# Sixty-odd angles aside: a nanobody against a DUF2845 protein

A tryptophan sits at the end of a helix in the target, a DUF2845 domain-containing protein from Hyphomicrobiales, offering a binder both a broad aromatic ring and a backbone open to hydrogen bonds. Everything said here about structures and binding comes from computational prediction, not measurement.

The target: MLLAISAAWLGFKALRNLSRKQALTRRREELIGKYGQEVAEEILAGKVWQGMSEPQLLDSWGSPVEVGREVIRNKVKETWKYGQTGKNRFLNRVYLENGIVIGWKN

The starting nanobody: EVQLQASGGGLVQPGGSLRLSCAASGIFDNILWASWYRQAPGKQREVVATIMGNGNTYYQDSVEGRFTISRDMAKNTVYLQMNSLKPEDTAVYFCNALFQGPYPRFYWGQGTQVTVSS

Structure prediction before any mutation:
């Protein structure tokens, strides 16, 4: 009984770990297909950089909690806000101009 | 696509209690950070409560003292215990969470309806 339960528990852990590795491999292959290897690695690392596109930001950090948007002199300025910690407080803000990341504030 | 599932909503009378749950699939490890939001018909979505990586919490003024956010690291689940419910708490409740795992990004859950009515 105890050995059978222990073996089942260890087998369960091994299956979970394999599933996680397979999920990561599929995600890496998907991103490489979209953007090439160099960009895919940056996205997998959860990075943000100047020149990053909106689809890349979505792939890196996911959908934001809130988007502030302004149109000023034919420029669309957006602030993508993540990790809300208060009514108007967020862990991270990413600034975009015309769909391109121009900066961020942590 | 992976999504969180919020559950535990329902119809209750004023003064009643509900416990909401938000869980992810088994390929994610620990919940590192999470928030509950709510959206009433015709209103903007608003943050209700947050639990942060260090365990610190935030509550909207209107729910502080009545609602409690918590997490169970072993079950990869975030909870919202809602006590002393009022009609103005009626809304669809959503969760947003950051998990440790192969996809370290923010995920949104589908909502669960909470209705407080006499």
């Amino acid at each position: 009984m105890l050995l059978a339960i222990s073996a089942a528990w260890l087998g369960f852990k091994a299956l979970r770990n394999l599933s996680r590795k397979q999920a990561l491999t599929r995600r890496r292959e998907e991103l490489i297909g979209k953007y090439g290897q160099e960009v895919a690695e940056e996205i997998l690392a959860g990075k943000v950089w100047q020149g990053m596109s909106e689809p890349q930001l979505l792939d890196s950090w996911g959908s934001p909690v809130e988007v502030g948007r302004e149109v000023i002199r034919n420029k669309v300025k957006e602030t993508w806000k993540y990790g809300q910690t208060g009514k108007n407080r967020f862990l991270n803000r990413v600034y975009l101009e015309n769909g391109i990341v121009i900066g961020w504030k942590n | 696509e992976v999504q969180l599932q919020a559950s535990g909503g329902g119809l209750v009378q004023p003064g009643g209690s509900l416990r909401l749950s938000c869980a992810a699939s088994g390929i994610f490890d620990n919940i590192l950070w999470a928030s509950w939001y709510r959206q009433a018909p015709g209103k903007q979505r608003e943050v209700v409560a947050t639990i942060m990586g260090n365990g610190n919490t935030y509550y909207q003024d209107s729910v502080e003292g009545r609602f409690t956010i918590s997490r169970d690291m072993a079950k990869n689940t975030v909870y919202l215990q809602m006590n002393s419910l009022k009609p103005e708490d009626t809304a669809v409740y959503f969760c947003n969470a950051l998990f440790q795992g192969p996809y370290p990004r923010f995920y949104w859950g589908q909502g669960t309806q909470v209705t407080v009515s006499s």

Residues are numbered sequentially along each chain, not by an antibody scheme. At the start, the binder's CDR3 loop lay against that tryptophan, W61, and reached target L24 and R27. CDR1 met target R20, while CDR2 and the framework faced the target's G83–G86 loop.

## 1. Y58L

Under Y58L, predicted affinity fell sharply. The CDR2 tyrosine had rested against target T85 and G86, and with leucine the binder could not be placed reliably. A flat ring may cover this loop better than a branched side chain. The starting design remained the running best.

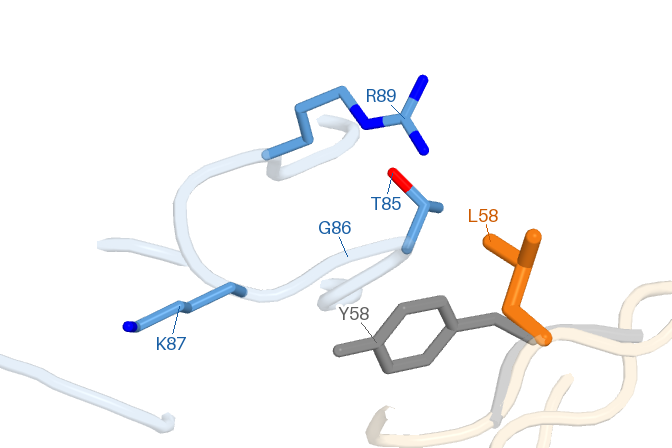
Y58L laid onto the earlier pose, with the old side chain in gray, the new one in orange, and target T85, G86 and K87 in blue. Throughout, dashed lines are the polar contacts of just the one model drawn; some don't hold up in repeat predictions, and the text doesn't count them.

## 2. Y58Q

With Y58Q, the binder was predicted to be looser than the running best, and the change was dropped. Again no dependable pose emerged. Neither a greasy nor a polar substitute matched tyrosine, suggesting that its ring mattered beside target T85 and G86.

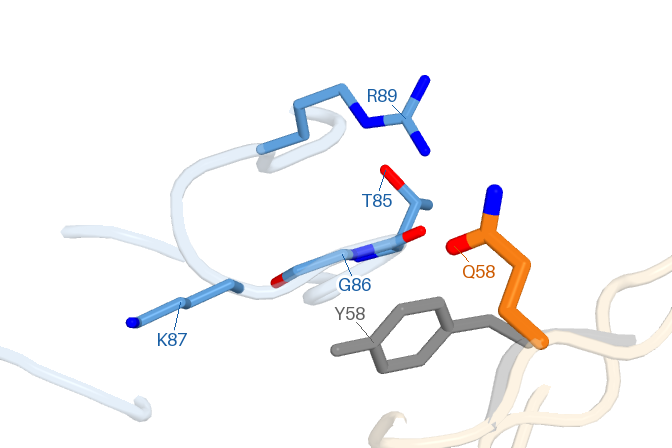
Y58Q overlaid on the earlier pose, near target T85, G86 and K87.

## 3. D29I

D29I was modelled as roughly affinity-preserving. This CDR1 position traded a salt bridge with target R20 for nonpolar contact with target K13, and perhaps one offset the other. The running best kept its aspartate.

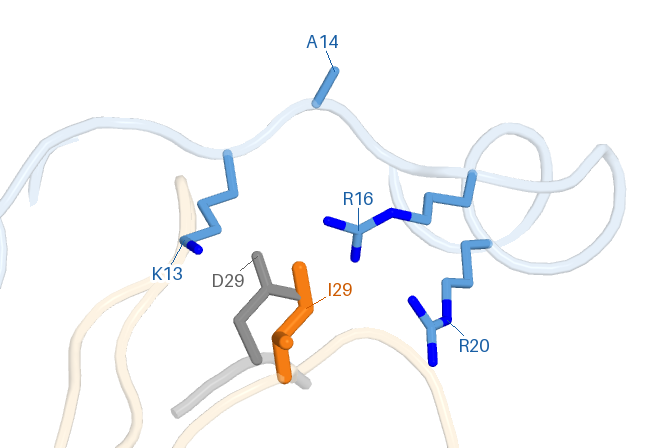
D29I with target K13, R16 and R20.

## 4. W33F

Under W33F, predicted affinity went up. The smaller CDR1 ring kept tryptophan's contacts with target G83 and Q84 and also reached L91, while binder S35 gained a hydrogen bond to the Q84 backbone. Phenylalanine may have let this face settle closer to the loop. This became the running best.

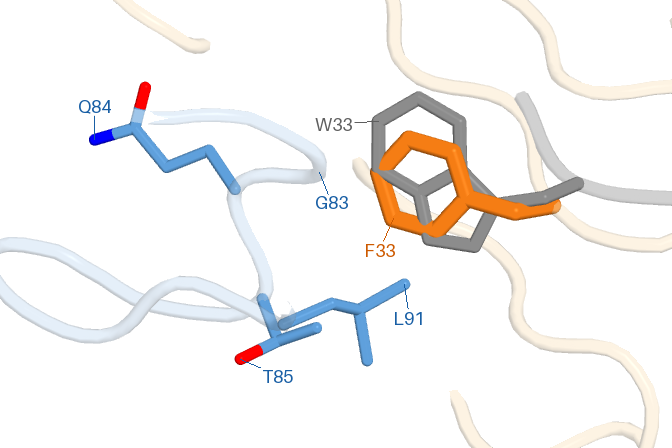
W33F beside target G83, Q84 and L91.

## 5. F106N

F106N gave a binder expected to be tighter than the running best, and it was carried forward. The CDR3 phenylalanine had leaned on target Y82 and G83. Asparagine kept the backbone hydrogen bond with target W61 and added one to the backbone of S63.

The pose shifted: binder M52 moved from target T85 to L91, binder V47 reached target G86, and the new S35 bond disappeared. The bulky ring may have been holding the binder in a less favorable position.

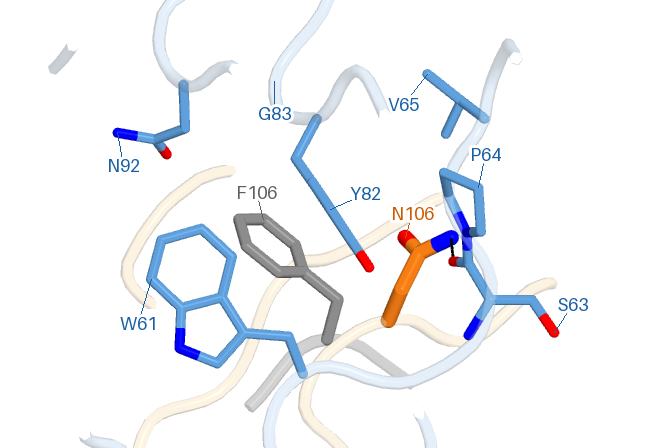
F106N among target W61, S63, Y82 and G83.

## 6. G26K, F33N and N96R

Together, G26K, F33N and N96R were computed to be strongly affinity-lowering and were discarded. In CDR1, F33 had covered target G83, Q84, T85 and L91, while G26 only grazed target R20. In CDR3, N96 just brushed target V65. The variant had no trustworthy pose, so losing the ring is a plausible cause, but the added positive charges could also be responsible.

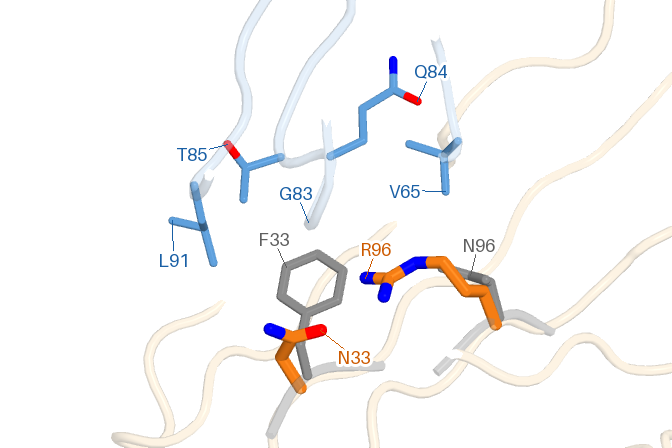
F33N and N96R on the earlier pose, with target V65, Q84 and L91.

## 7. N30S, Y103G and P104I

Under N30S, Y103G and P104I, predicted affinity dropped steeply, and the running best stood. Binder N30 in CDR1 had no lasting partner, but in CDR3, Y103 had lain against target R27 and P104 against target D59. No convincing pose remained. Adding glycine and removing proline may have slackened the loop, although no change was isolated here.

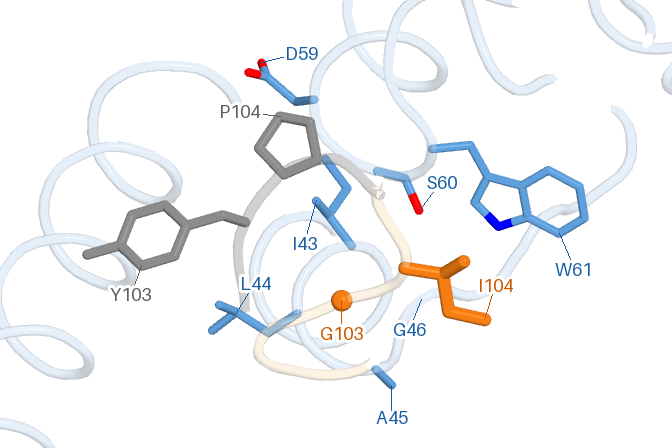
P104I and Y103G on the earlier pose, near target A45, D59 and W61.

## 8. F28N, G101W and N106P

With F28N, G101W and N106P, the binder was predicted to be much looser, so none was kept. Binder F28 (CDR1) and G101 (CDR3) had only skimmed target R20 and L44, respectively, whereas N106 had hydrogen-bonded to target W61 and S63. Proline lacks a backbone NH, and tryptophan needs far more room than glycine. Either could have hurt, but there was no reliable pose to check.

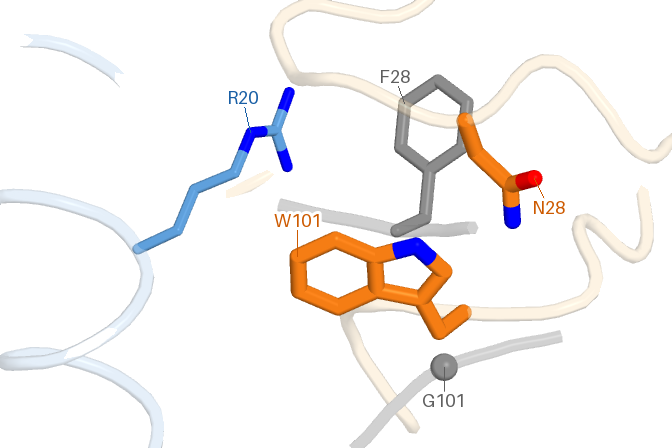
G101W and F28N on the earlier pose, with target R20.

## 9. P102D, Y103D and P104H

The combination of P102D, Y103D and P104H was modelled as severely affinity-lowering and was set aside. This CDR3 stretch had touched target L24, R27 and D59, and the variant found no clear placement. Aspartates might look like natural partners for R27, but the loop's shape and nonpolar surface may have mattered more.

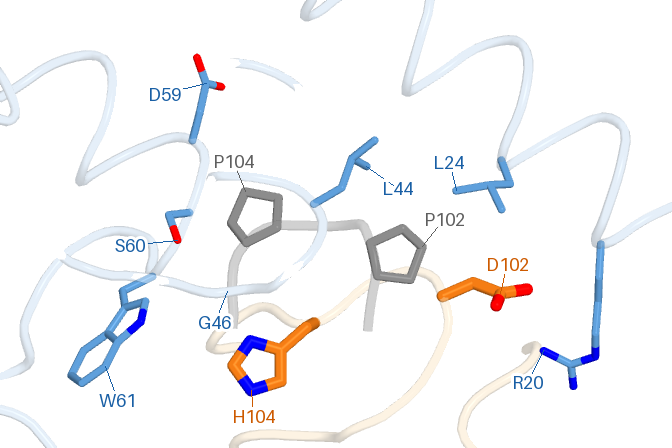
P104H and P102D on the earlier pose, near target L24, D59 and W61.

## 10. L98M

Under L98M, predicted affinity rose, giving a new running best. Leucine at this CDR3 position had scarcely reached target Y82, whereas methionine contacted both W61 and Y82. Its longer, flexible chain probably suited these aromatic neighbors. Binder F33 also gained target Y82, while letting go of Q84 and T85.

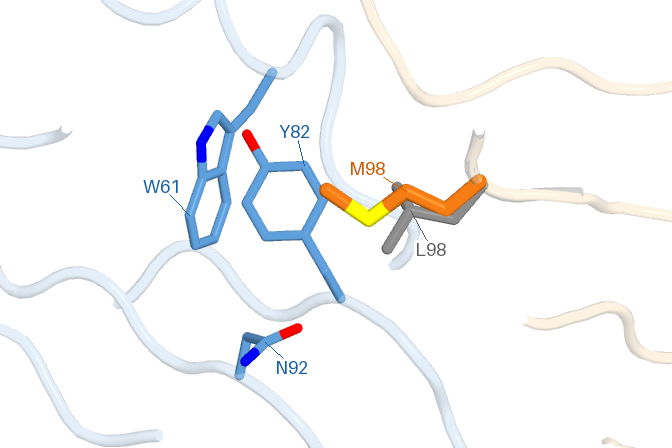
L98M with target W61, Y82 and N92.

## 11. F33W, M98F and N106L

With F33W, M98F and N106L, the binder was expected to be tighter than the running best, and all three were carried forward. The restored W33 retained target Y82, G83 and L91, and F98 retained target W61 and Y82. Binder L106 gave up the hydrogen bond to target S63 but added P64 and V65, keeping the W61 backbone bond and contact with Y82.

Fuller hydrophobic cover around Y82 is a reasonable explanation, though the credit belongs to the set.

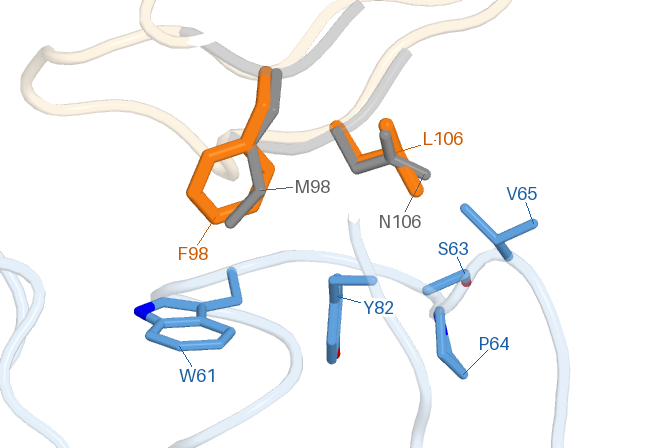
N106L and M98F among target W61, P64, V65 and Y82.

## 12. P102E

P102E was computed to be strongly affinity-lowering and was not kept. Glutamate still touched target L24, but the position's backbone hydrogen bond to target R27 vanished. Binder R105 came close to that similarly charged arginine, and binder F98 lost target Y82. Proline's rigidity may have been organizing much of CDR3.

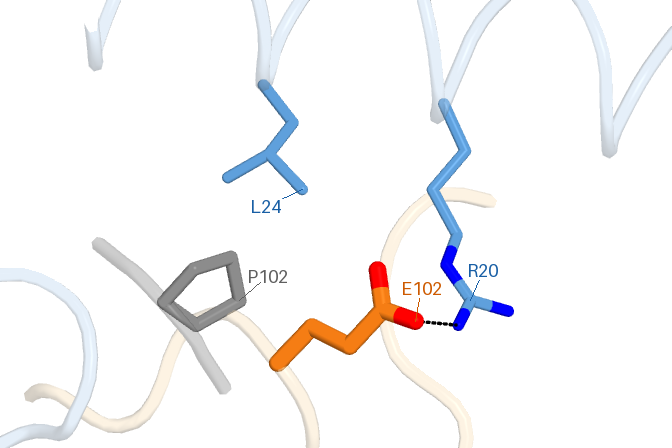
P102E near target R20 and L24, with the old binder laid onto the new pose.

## 13. L106F

Under L106F, predicted affinity fell steeply, so leucine stayed. Phenylalanine kept the target W61 bond and Y82 contact but exchanged P64 and V65 for G83. The binder shifted, and its W33 lost target Y82 and L91. As in design 5, a ring here seemed to impose a poorer fit.

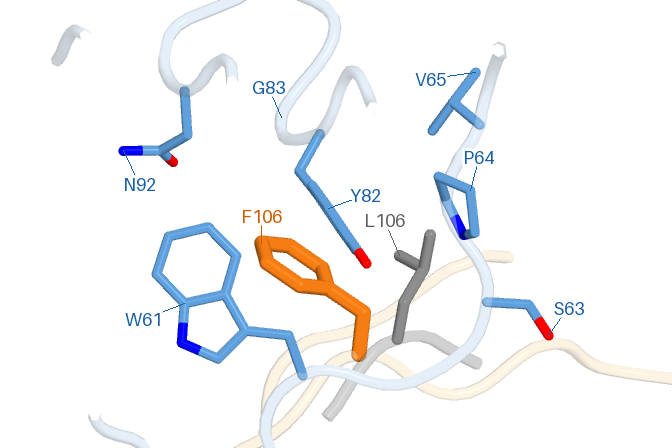
L106F with target P64, V65, Y82 and G83.

## 14. Y103S

Y103S left a binder predicted to be far looser than the running best, and it was dropped. Tyrosine had lain against target R27, which serine hardly reached, and binder R105 lost its backbone hydrogen bond with target W61. Aromatic rings pair well with arginine's flat, charged group, and serine was probably too small to substitute.

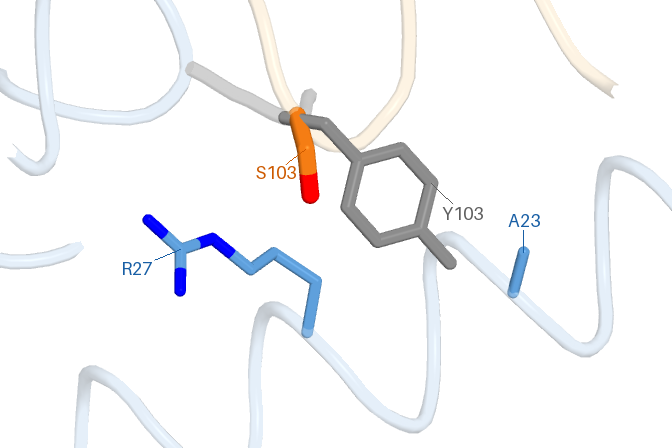
Y103S beside target A23 and R27.

## 15. L106Y

L106Y was modelled as sharply affinity-lowering and was discarded. Like phenylalanine, tyrosine left target P64 and V65 for G83, and the pose moved. It gained a hydrogen bond to target N92, but binder W33 lost target Y82, and binder F98 lost both W61 and Y82. The new bond apparently could not repay the disrupted packing.

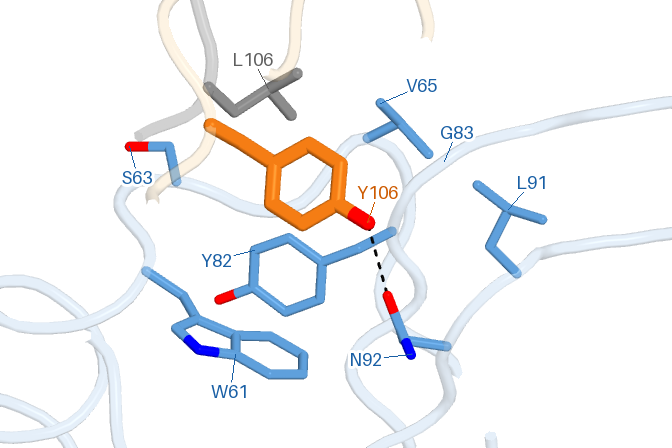
L106Y among target W61, Y82, G83 and N92.

## 16. L106V

Under L106V, predicted affinity went down, and leucine again remained. Valine preserved the target W61 bond and Y82 contact but missed P64 and V65, presumably because it was too short. The penalty was milder than for either aromatic ring.

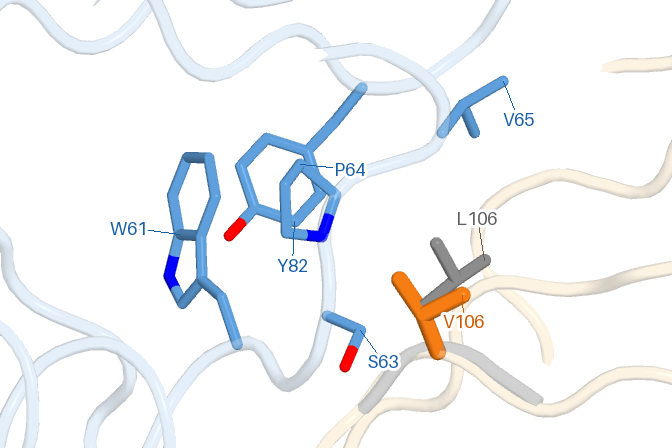
L106V with target W61, P64, V65 and Y82.

## The best design

Design 11 was the best overall, with far better predicted binding than the start and a confidently modelled interface. Because position 33 returned to tryptophan, its only net changes were L98F and F106L.

Its sequence: EVQLQASGGGLVQPGGSLRLSCAASGIFDNILWASWYRQAPGKQREVVATIMGNGNTYYQDSVEGRFTISRDMAKNTVYLQMNSLKPEDTAVYFCNAFFQGPYPRLYWGQGTQVTVSS

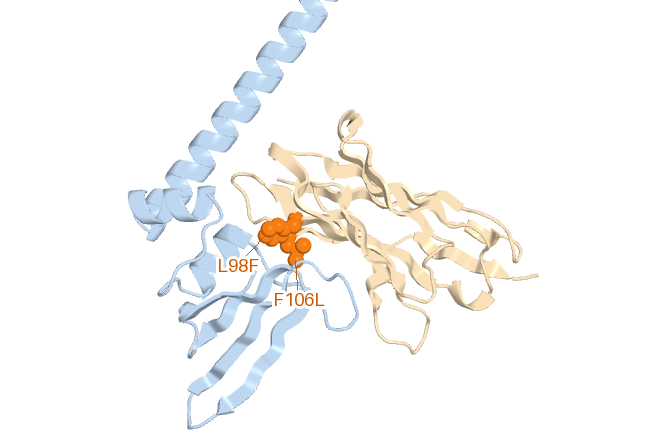
The final complex, with the target in pale blue, the binder in pale orange, and the L98F and F106L side chains as orange spheres.

## What this target wants

The predictions favored hydrophobic cover over target W61 and Y82, supported by backbone hydrogen bonds from binder positions 105 and 106 to W61. Position 98 did best with a side chain reaching both rings, either methionine or, in the final combination, phenylalanine. At 106, leucine reached target P64 and V65, where valine fell short and aromatic rings shifted the pose.

Around that core, the favored binder kept an aromatic residue at 33 against target G83 and L91, tyrosine at 58 against T85, proline at 102 against L24, and tyrosine at 103 against R27. Position 29 tolerated isoleucine in place of its salt bridge. The predictions argued against removing those rings, putting an acidic residue at 102, or accepting an extra hydrogen bond at the cost of packing around Y82.